# Side-chain requirements of a minibinder against a tail assembly chaperone

The target is a tail assembly chaperone from Microbacterium sp. ZXX196: MAETAKKRPQDHKPKAPEKVEITIGDRTVPGKKVVVDGIEVRVPDEALDDFELLDDIRGFQDAQDASRLPSLVRRLVGAEWKTVMDGLRDKETGRVGVERASTFVMDLFEALAPNS

The starting design is a minibinder of 69 residues: SEEELEEELEEEAEELIEEAIANGAEPIEILGAAFAFLRRLEREGIPQKILNRVFSFMLDLIEEFIARQ

The two are predicted to dock like this:
Amino acid sequence: MAETAKKRPQDHKPKAPEKVEITIGDRTVPGKKVVVDGIEVRVPDEALDDFELLDDIRGFQDAQDASRLPSLVRRLVGAEWKTVMDGLRDKETGRVGVERASTFVMDLFEALAPNS
Amino acid sequence: SEEELEEELEEEAEELIEEAIANGAEPIEILGAAFAFLRRLEREGIPQKILNRVFSFMLDLIEEFIARQ
């Protein structure tokens, strides 16, 4: 856990994440919209009803196991996978770095916190 | 002792999660609050082993809440 920390005054925290509707196939479900690392991400409210995602989250945090990140991100952002990867991709190398992806995930979860 | 510290942190974590539930937060928002709490504890110097146990405790509570939905 050696990523650069940003310190924010409490009075600059955004309010609760924006409520949105998300189309998944032929369903419309409620979700939240946040912007992380310049990338607009929509996460369904029902995303955590997924034991494989919960397992990836435990592995990522418990073991500091970055190898869980690809599966974790795919399950968390779903159909937005390509958009998120494009936003994280380094234009000069063409790679999505592990450290940037790890920071993105932690920032994404924190952005989803109510009134944090 | 480490055991006493972990217990105190778990009590604080449980209160955090219960408050979020009472305020109508969705499970994904509660997980967000759990991560924010962990990052705060990390900045306070709590050892990683304790952070992992507290997170596992929080995730257990969140999973239980999801099952009741």

The site has a hydrophobic centre, formed by the target's Val43, Leu48, Ile57, Phe109 and Leu112, which receives Ile28, Leu31 and Phe35 from helix 2 of the binder. Charged groups lie around it. Binder Arg39 pairs with the target's Asp107 and Glu110, while Ser56, Asp60 and Glu63 of binder helix 3 converge on the target's Arg58.

However plausible they seem, the structures and binding effects described here are computed predictions, with no measurement behind them. Each variant is made from, and compared with, the baseline, meaning the best design so far. All mutations are in the binder.

## 1. Gln48Asn

Gln48Asn is predicted to be tolerated, with no clear change, and the starting design remains the baseline. The glutamine, in helix 3, only grazes the target's Gln61 and Gln64, and the shorter asparagine makes no consistent contact. So marginal an interaction probably contributes little.

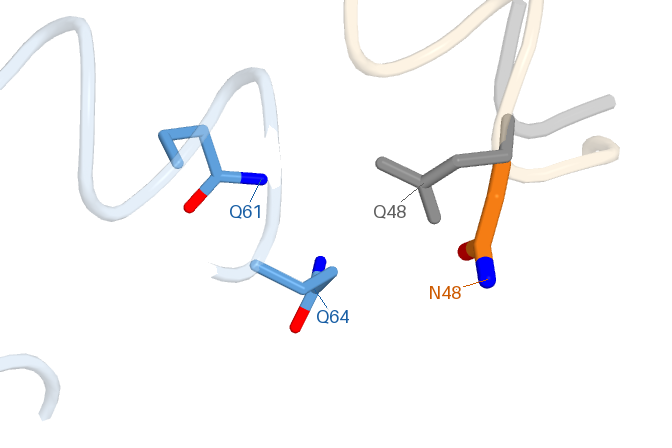
Gln48Asn is shown with the old side chain in gray, the new one in orange, and target residues Gln61 and Gln64 in blue. Each close-up shows one of several predicted models, with close polar atoms joined by dashes; the text follows the consensus of the predictions, so the two can differ.

## 2. Glu63Lys

With Glu63Lys, the design is predicted to bind more weakly, and the mutation is dropped. Both side chains reach from helix 3 to the target's Leu54, but glutamate forms a salt bridge with target Arg58, whereas lysine sets a second positive charge beside it. Exchanging attraction for repulsion is the likely cost.

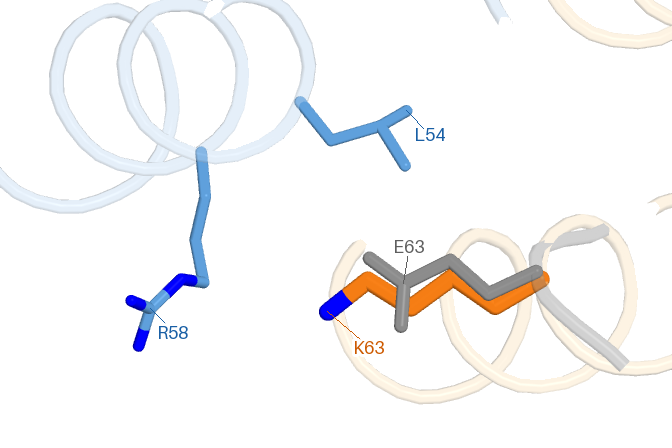
Glu63Lys is shown with the target's Leu54 and Arg58.

## 3. Ile28Phe

The modelled interface deteriorates sharply with Ile28Phe, which is not kept. Isoleucine at this helix 2 position nestles among the target's Val43, Leu48 and Leu112. Phenylalanine retains both leucines but leaves Val43 for the target's charged Lys32 and Asp45, and binder Glu26 loses its own contact with Asp45. The hydrophobic patch seems to fit a compact, branched side chain better than a large rigid ring.

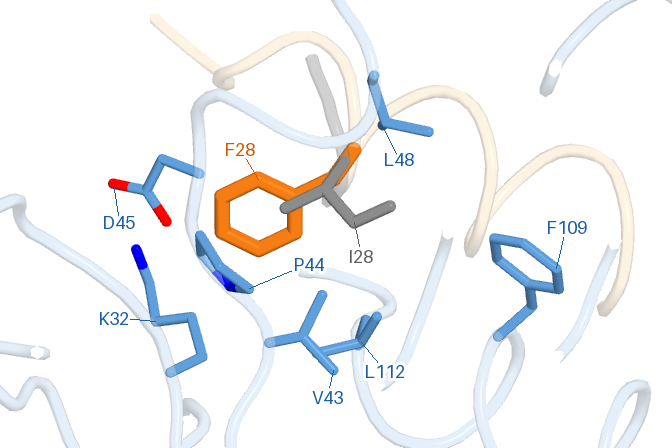
Ile28Phe appears among target residues including Lys32, Val43, Asp45, Leu48 and Leu112.

## 4. Glu26His, Leu31Met and Gly32Trp

The combination of Glu26His, Leu31Met and Gly32Trp ranks far lower and is discarded. In the baseline, the loop residue Glu26 lies against the like-charged target Asp45. On helix 2, Leu31 meets the target's Leu48 and Phe109, and Gly32 skims its Phe109, Glu110 and Ala113. The variant cannot be placed reliably on the target, so its contacts are unknown. Tryptophan may not fit where glycine allows a close approach, but its effect cannot be separated from the other two.

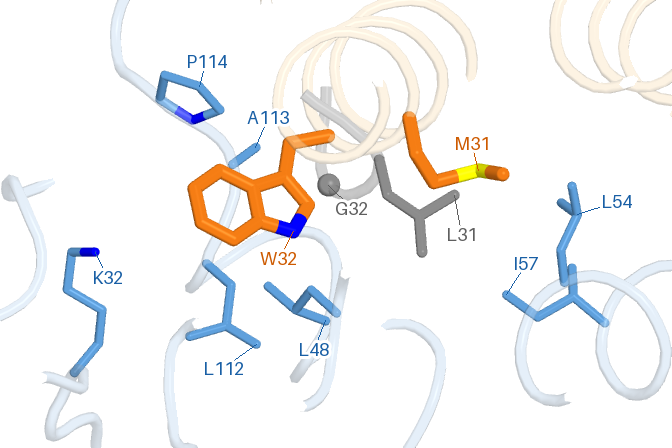
Gly32Trp and Leu31Met are shown with target residues including Leu48, Ile57, Leu112 and Ala113.

## 5. Phe35Leu, Arg39Lys and Phe55Arg

A design carrying Phe35Leu, Arg39Lys and Phe55Arg is expected to be a much weaker binder, so the baseline stands. Before mutation, Phe35 covers the target's Ile57 and Phe109, Arg39 bridges to its Asp107 and Glu110, and Phe55 rests against its Ile57 and Gln61. No dependable binding arrangement emerges afterwards. Removing two aromatic rings around target Ile57, and replacing one with a charge, plausibly disrupts the hydrophobic centre, although no single mutation can be blamed.

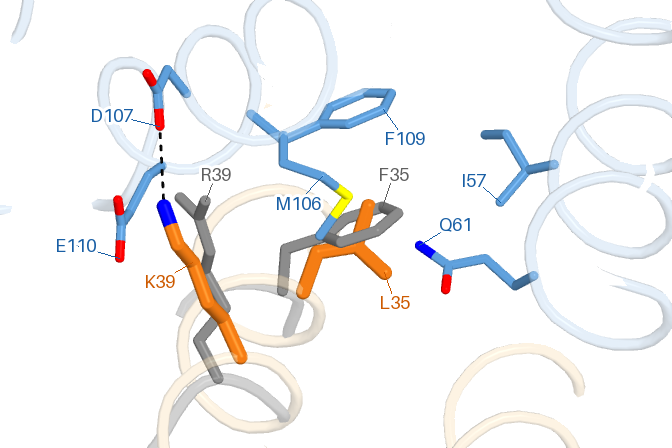
Phe35Leu and Arg39Lys are drawn with the target's Ile57, Gln61, Met106, Asp107, Phe109 and Glu110.

## 6. Ala20Leu

Ala20Leu is predicted to be advantageous and enters the baseline. Alanine at this helix 1 position has no lasting contact with the target, while leucine just reaches the target's Pro114. That faint contact hardly explains the gain. Leucine might also improve packing within the binder.

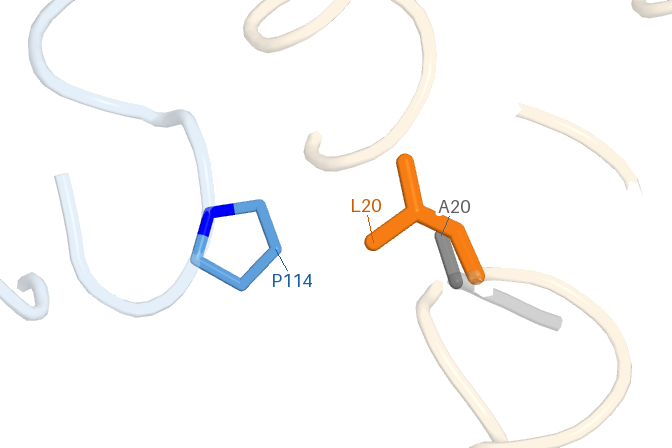
Ala20Leu is shown with the target's Pro114.

## 7. Leu20Met, Pro27Leu and Gly32Tyr

Together, Leu20Met, Pro27Leu and Gly32Tyr are predicted to be severely damaging, and none is retained. In the baseline, Leu20 brushes target Pro114, Pro27 lies against target Leu48, and Gly32 sits close to the target's Phe109, Glu110 and Ala113. The variant's position on the target is uncertain. A large ring again replaces Gly32, which supports the suspicion of crowding without isolating it.

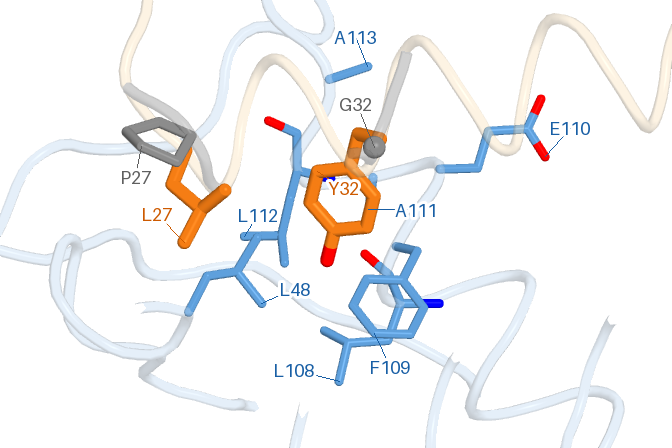
Gly32Tyr and Pro27Leu, with the variant laid onto the earlier design's pose, are shown with the target's Leu48 and its residues Leu108 to Ala113.

## 8. Pro27Ala

The Pro27Ala variant ranks about level with the baseline, which keeps its proline. At the start of helix 2, either residue contacts the target's Leu48. A small nonpolar side chain appears sufficient, with no special need for the proline ring.

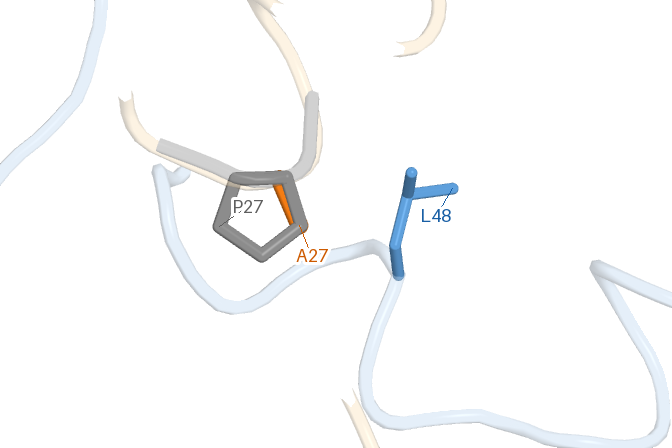
Pro27Ala is shown beside the target's Leu48.

## 9. Glu63Leu

Glu63Leu is predicted to weaken binding and is set aside. Leucine preserves the contact with target Leu54 but cannot form the salt bridge to target Arg58. Since a neutral replacement loses ground, as the positive one in variant 2 does, the negative charge itself appears useful, and repulsion need not be the whole explanation for the earlier result.

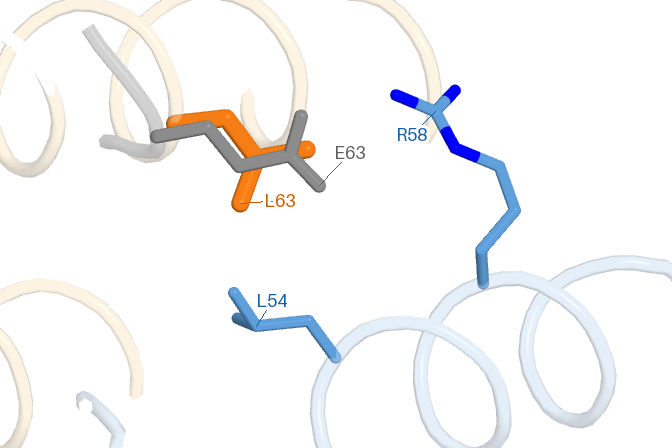
Glu63Leu is drawn with target residues Leu54 and Arg58.

## 10. Glu29Tyr

Predicted binding is essentially unchanged by Glu29Tyr, so the glutamate stays. On helix 2, Glu29 touches the target's Pro114 and forms a salt bridge with its Lys32. Tyrosine still touches both, giving up the ion pair but adding contact with target Leu112 and a hydrogen bond to target Asp45. Elsewhere, binder Leu20, Ile28 and Leu31 gain contact, while Leu38 parts from target Gln61. These changes may offset one another, and a broader footprint evidently does not ensure a higher rank.

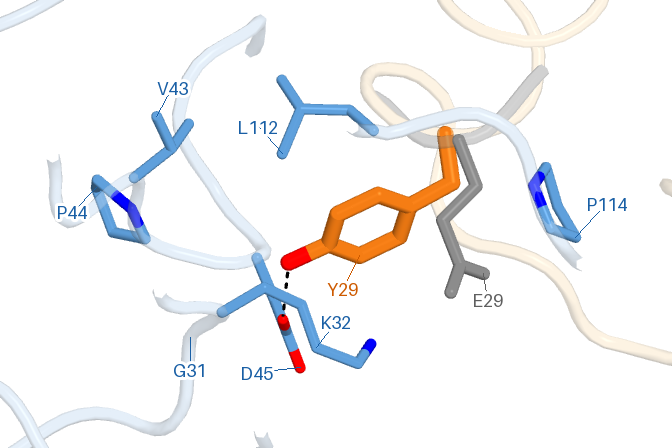
Glu29Tyr appears with target residues including Lys32, Asp45, Leu112 and Pro114.

## 11. Glu26Ser, Phe35Leu and Leu59Ala

Combining Glu26Ser, Phe35Leu and Leu59Ala gives a design predicted to bind far more weakly, and it is not carried forward. The original residues contact, respectively, the target's Asp45, its Ile57 and Phe109, and its Arg58. All three replacements are smaller, and the modelled complex is too uncertain to assign new contacts. Phe35Leu also occurs in variant 5, which suggests that the ring matters, but both times other mutations accompany it.

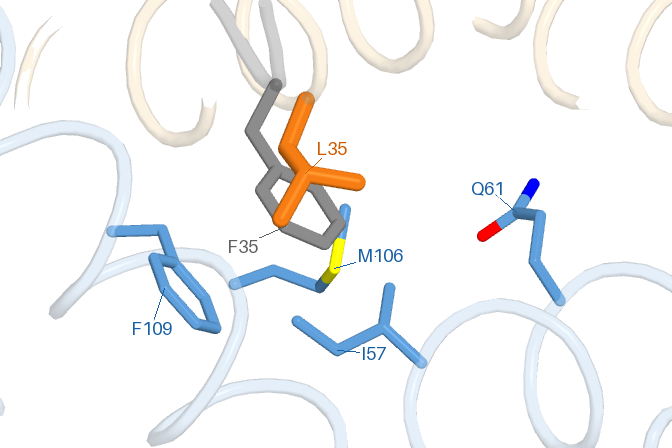
Phe35Leu is shown with the target's Ile57, Gln61, Met106 and Phe109.

## 12. Ile28Trp, Gly32Val and Ser56Lys

The variant with Ile28Trp, Gly32Val and Ser56Lys ranks far lower, leaving the baseline intact. It has no trustworthy placement, but the old contacts suggest a hazard for each mutation. Tryptophan brings a larger ring than that of variant 3 to the target's Val43, Leu48 and Leu112. Valine adds bulk where Gly32 approaches the target closely. Lysine replaces a hydrogen bond to target Arg58 with a potentially repulsive charge. Their separate shares are unknown.

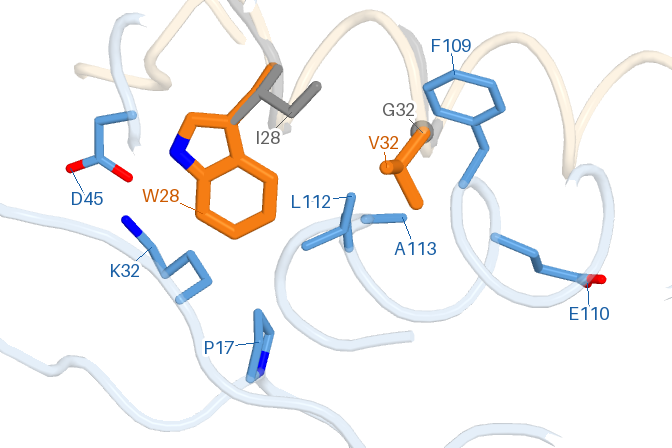
Ile28Trp and Gly32Val, with the variant superimposed on the earlier design's pose, appear with target residues including Lys32, Asp45, Phe109, Leu112 and Ala113.

## 13. Ala33Met, Arg39Tyr and Ile66Val

With Ala33Met, Arg39Tyr and Ile66Val the modelled interface deteriorates, and the set is rejected. Met33, on helix 2, gains contact with target Pro114. Tyr39 touches the target's Met106 and Glu110 and hydrogen-bonds to the Met106 backbone, but lacks the arginine's salt bridges. On helix 3, the shorter Val66 keeps target Leu48 and loses Leu54. Binder Ala36 also separates from target Glu110. The losses apparently outweigh the gains, though which matters most is unresolved.

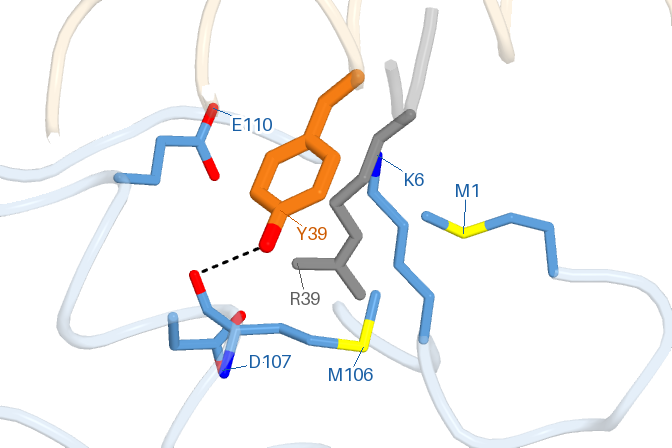
Arg39Tyr is drawn with target residues including Met106, Asp107 and Glu110.

## 14. Leu59Phe

The Leu59Phe variant is predicted to bind more tightly and becomes the baseline. Leucine in this helix 3 position contacts only the target's Arg58, whereas phenylalanine also reaches its Leu54 and Ile57. The broad ring probably helps by covering more nonpolar surface on that target helix. Nearby contacts rearrange as well: binder Leu31 gains target Ile57 as Phe55 loses it, Phe35 gains target Gln61, and Asn52 no longer rests against target Asp62.

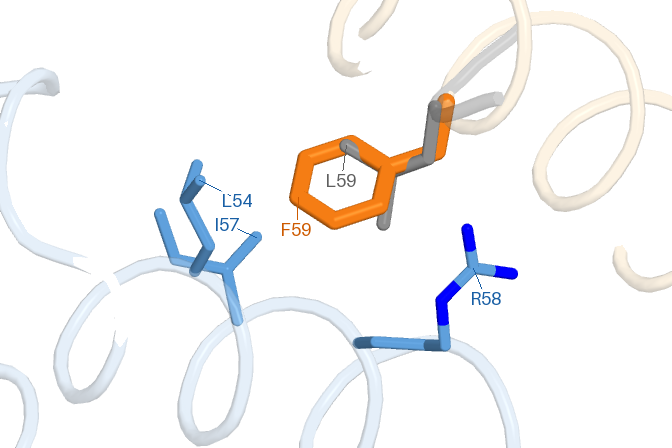
Leu59Phe is shown with the target's Leu54, Ile57 and Arg58.

## 15. Ala36Gly, Phe55Gln and Glu63Ala

Ala36Gly, Phe55Gln and Glu63Ala together yield what is expected to be a far weaker binder, and the baseline is retained. The mutated positions had supplied contacts with the target's Glu110 and Gln61 and a salt bridge to its Arg58, and the variant settles into no reliable complex. Losing Glu63 is already unfavorable in variants 2 and 9. A helix-loosening glycine and the removal of an aromatic ring may compound that cost.

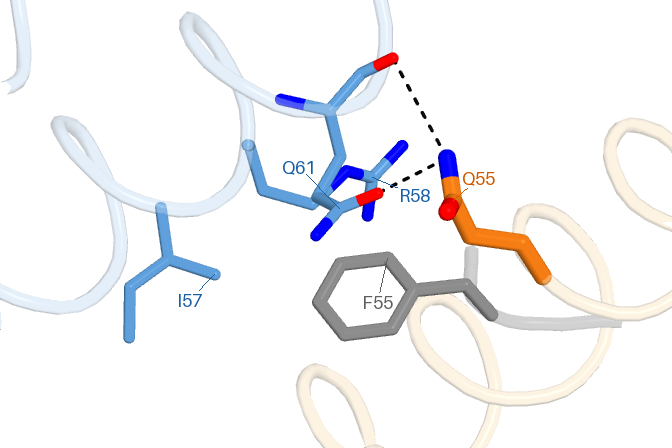
Phe55Gln appears with target residues Ile57, Arg58 and Gln61.

## 16. Glu7Arg, Ala25Tyr and Ile46Ala

The modelled interface improves with Glu7Arg, Ala25Tyr and Ile46Ala, and all three join the baseline. None of the original residues is in steady contact with the target. Tyr25, in the loop before helix 2, now lies against target Pro114, while Arg7 in helix 1 and Ala46 in the next loop still have no regular target partner. The contacts of binder Leu31 with target Ile57 and of Phe35 with target Gln61 disappear. Aromatic rings often pair well with proline, making Tyr25 a plausible contributor, but indirect effects of the other mutations cannot be excluded.

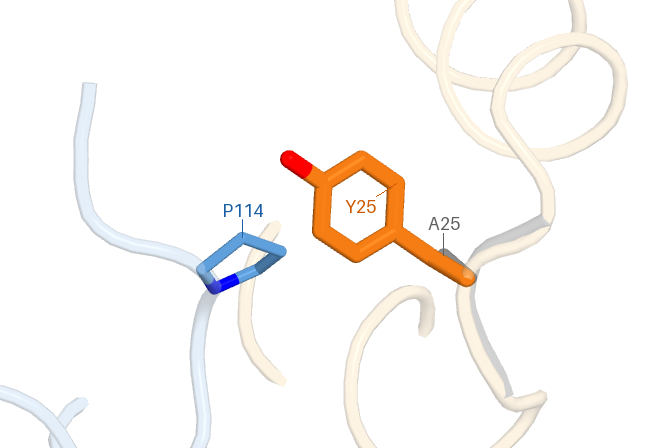
Ala25Tyr is shown beside the target's Pro114.

## 17. Arg39His

Arg39His is predicted to be tolerated but brings no clear gain, so arginine remains. Histidine, on helix 2, keeps the contact with target Glu110 and hydrogen-bonds to it, in place of the salt bridges to Asp107 and Glu110. Binder Phe35 loses contact with target Met106. The ion pairs thus seem replaceable by a suitable polar interaction, and their loss alone may not explain variant 13.

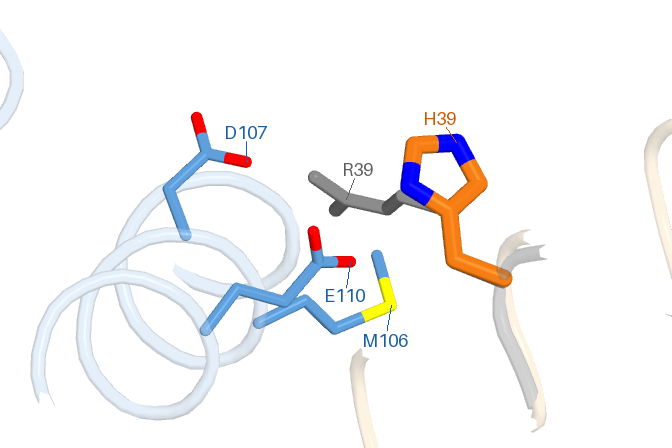
Arg39His is drawn with the target's Met106, Asp107 and Glu110.

## The final design and the preferences of the site

The best design is variant 16, which ranks far higher than the start and carries Glu7Arg, Ala20Leu, Ala25Tyr, Ile46Ala and Leu59Phe. Its interface is predicted with confidence, and its sequence is: SEEELERELEEEAEELIEELIANGYEPIEILGAAFAFLRRLEREGAPQKILNRVFSFMFDLIEEFIARQ

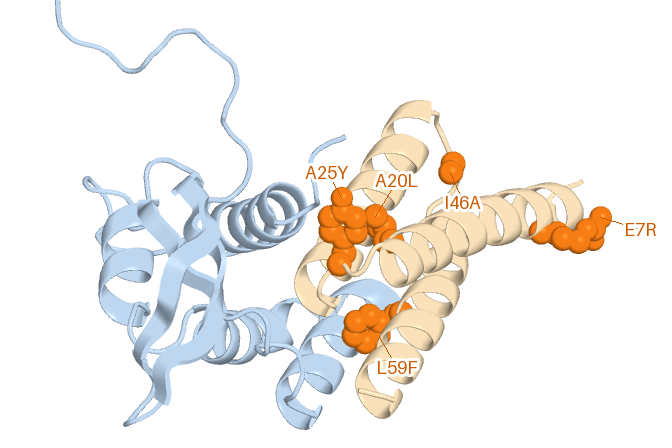
The whole final complex is shown with the target in pale blue, the binder in pale orange, and side chains that differ from the start as orange spheres.

The predictions favor a binder that covers the target's hydrophobic centre with side chains of well-matched size. Position 28 suits a branched aliphatic residue, isoleucine, against the target's Val43, Leu48, Phe109 and Leu112. Binder Leu31, Phe35 and Ile66 continue this surface, Phe55 covers target Gln61, and position 59 does better with phenylalanine than leucine. Near the target's Pro114, leucine is favored over alanine at binder position 20, and tyrosine may help at position 25.

Among polar contacts, the clearest preference is for glutamate at binder position 63, which engages target Arg58 alongside binder Ser56 and Asp60. Other binder positions are more permissive, accepting alanine at 27, tyrosine at 29, histidine at 39 and asparagine at 48.

The predictions argue against an aromatic ring at binder position 28 and against removing or reversing the charge at 63. Less certainly, because the evidence comes from combined mutations, they also discourage enlarging Gly32 or giving up the rings of Phe35 and Phe55.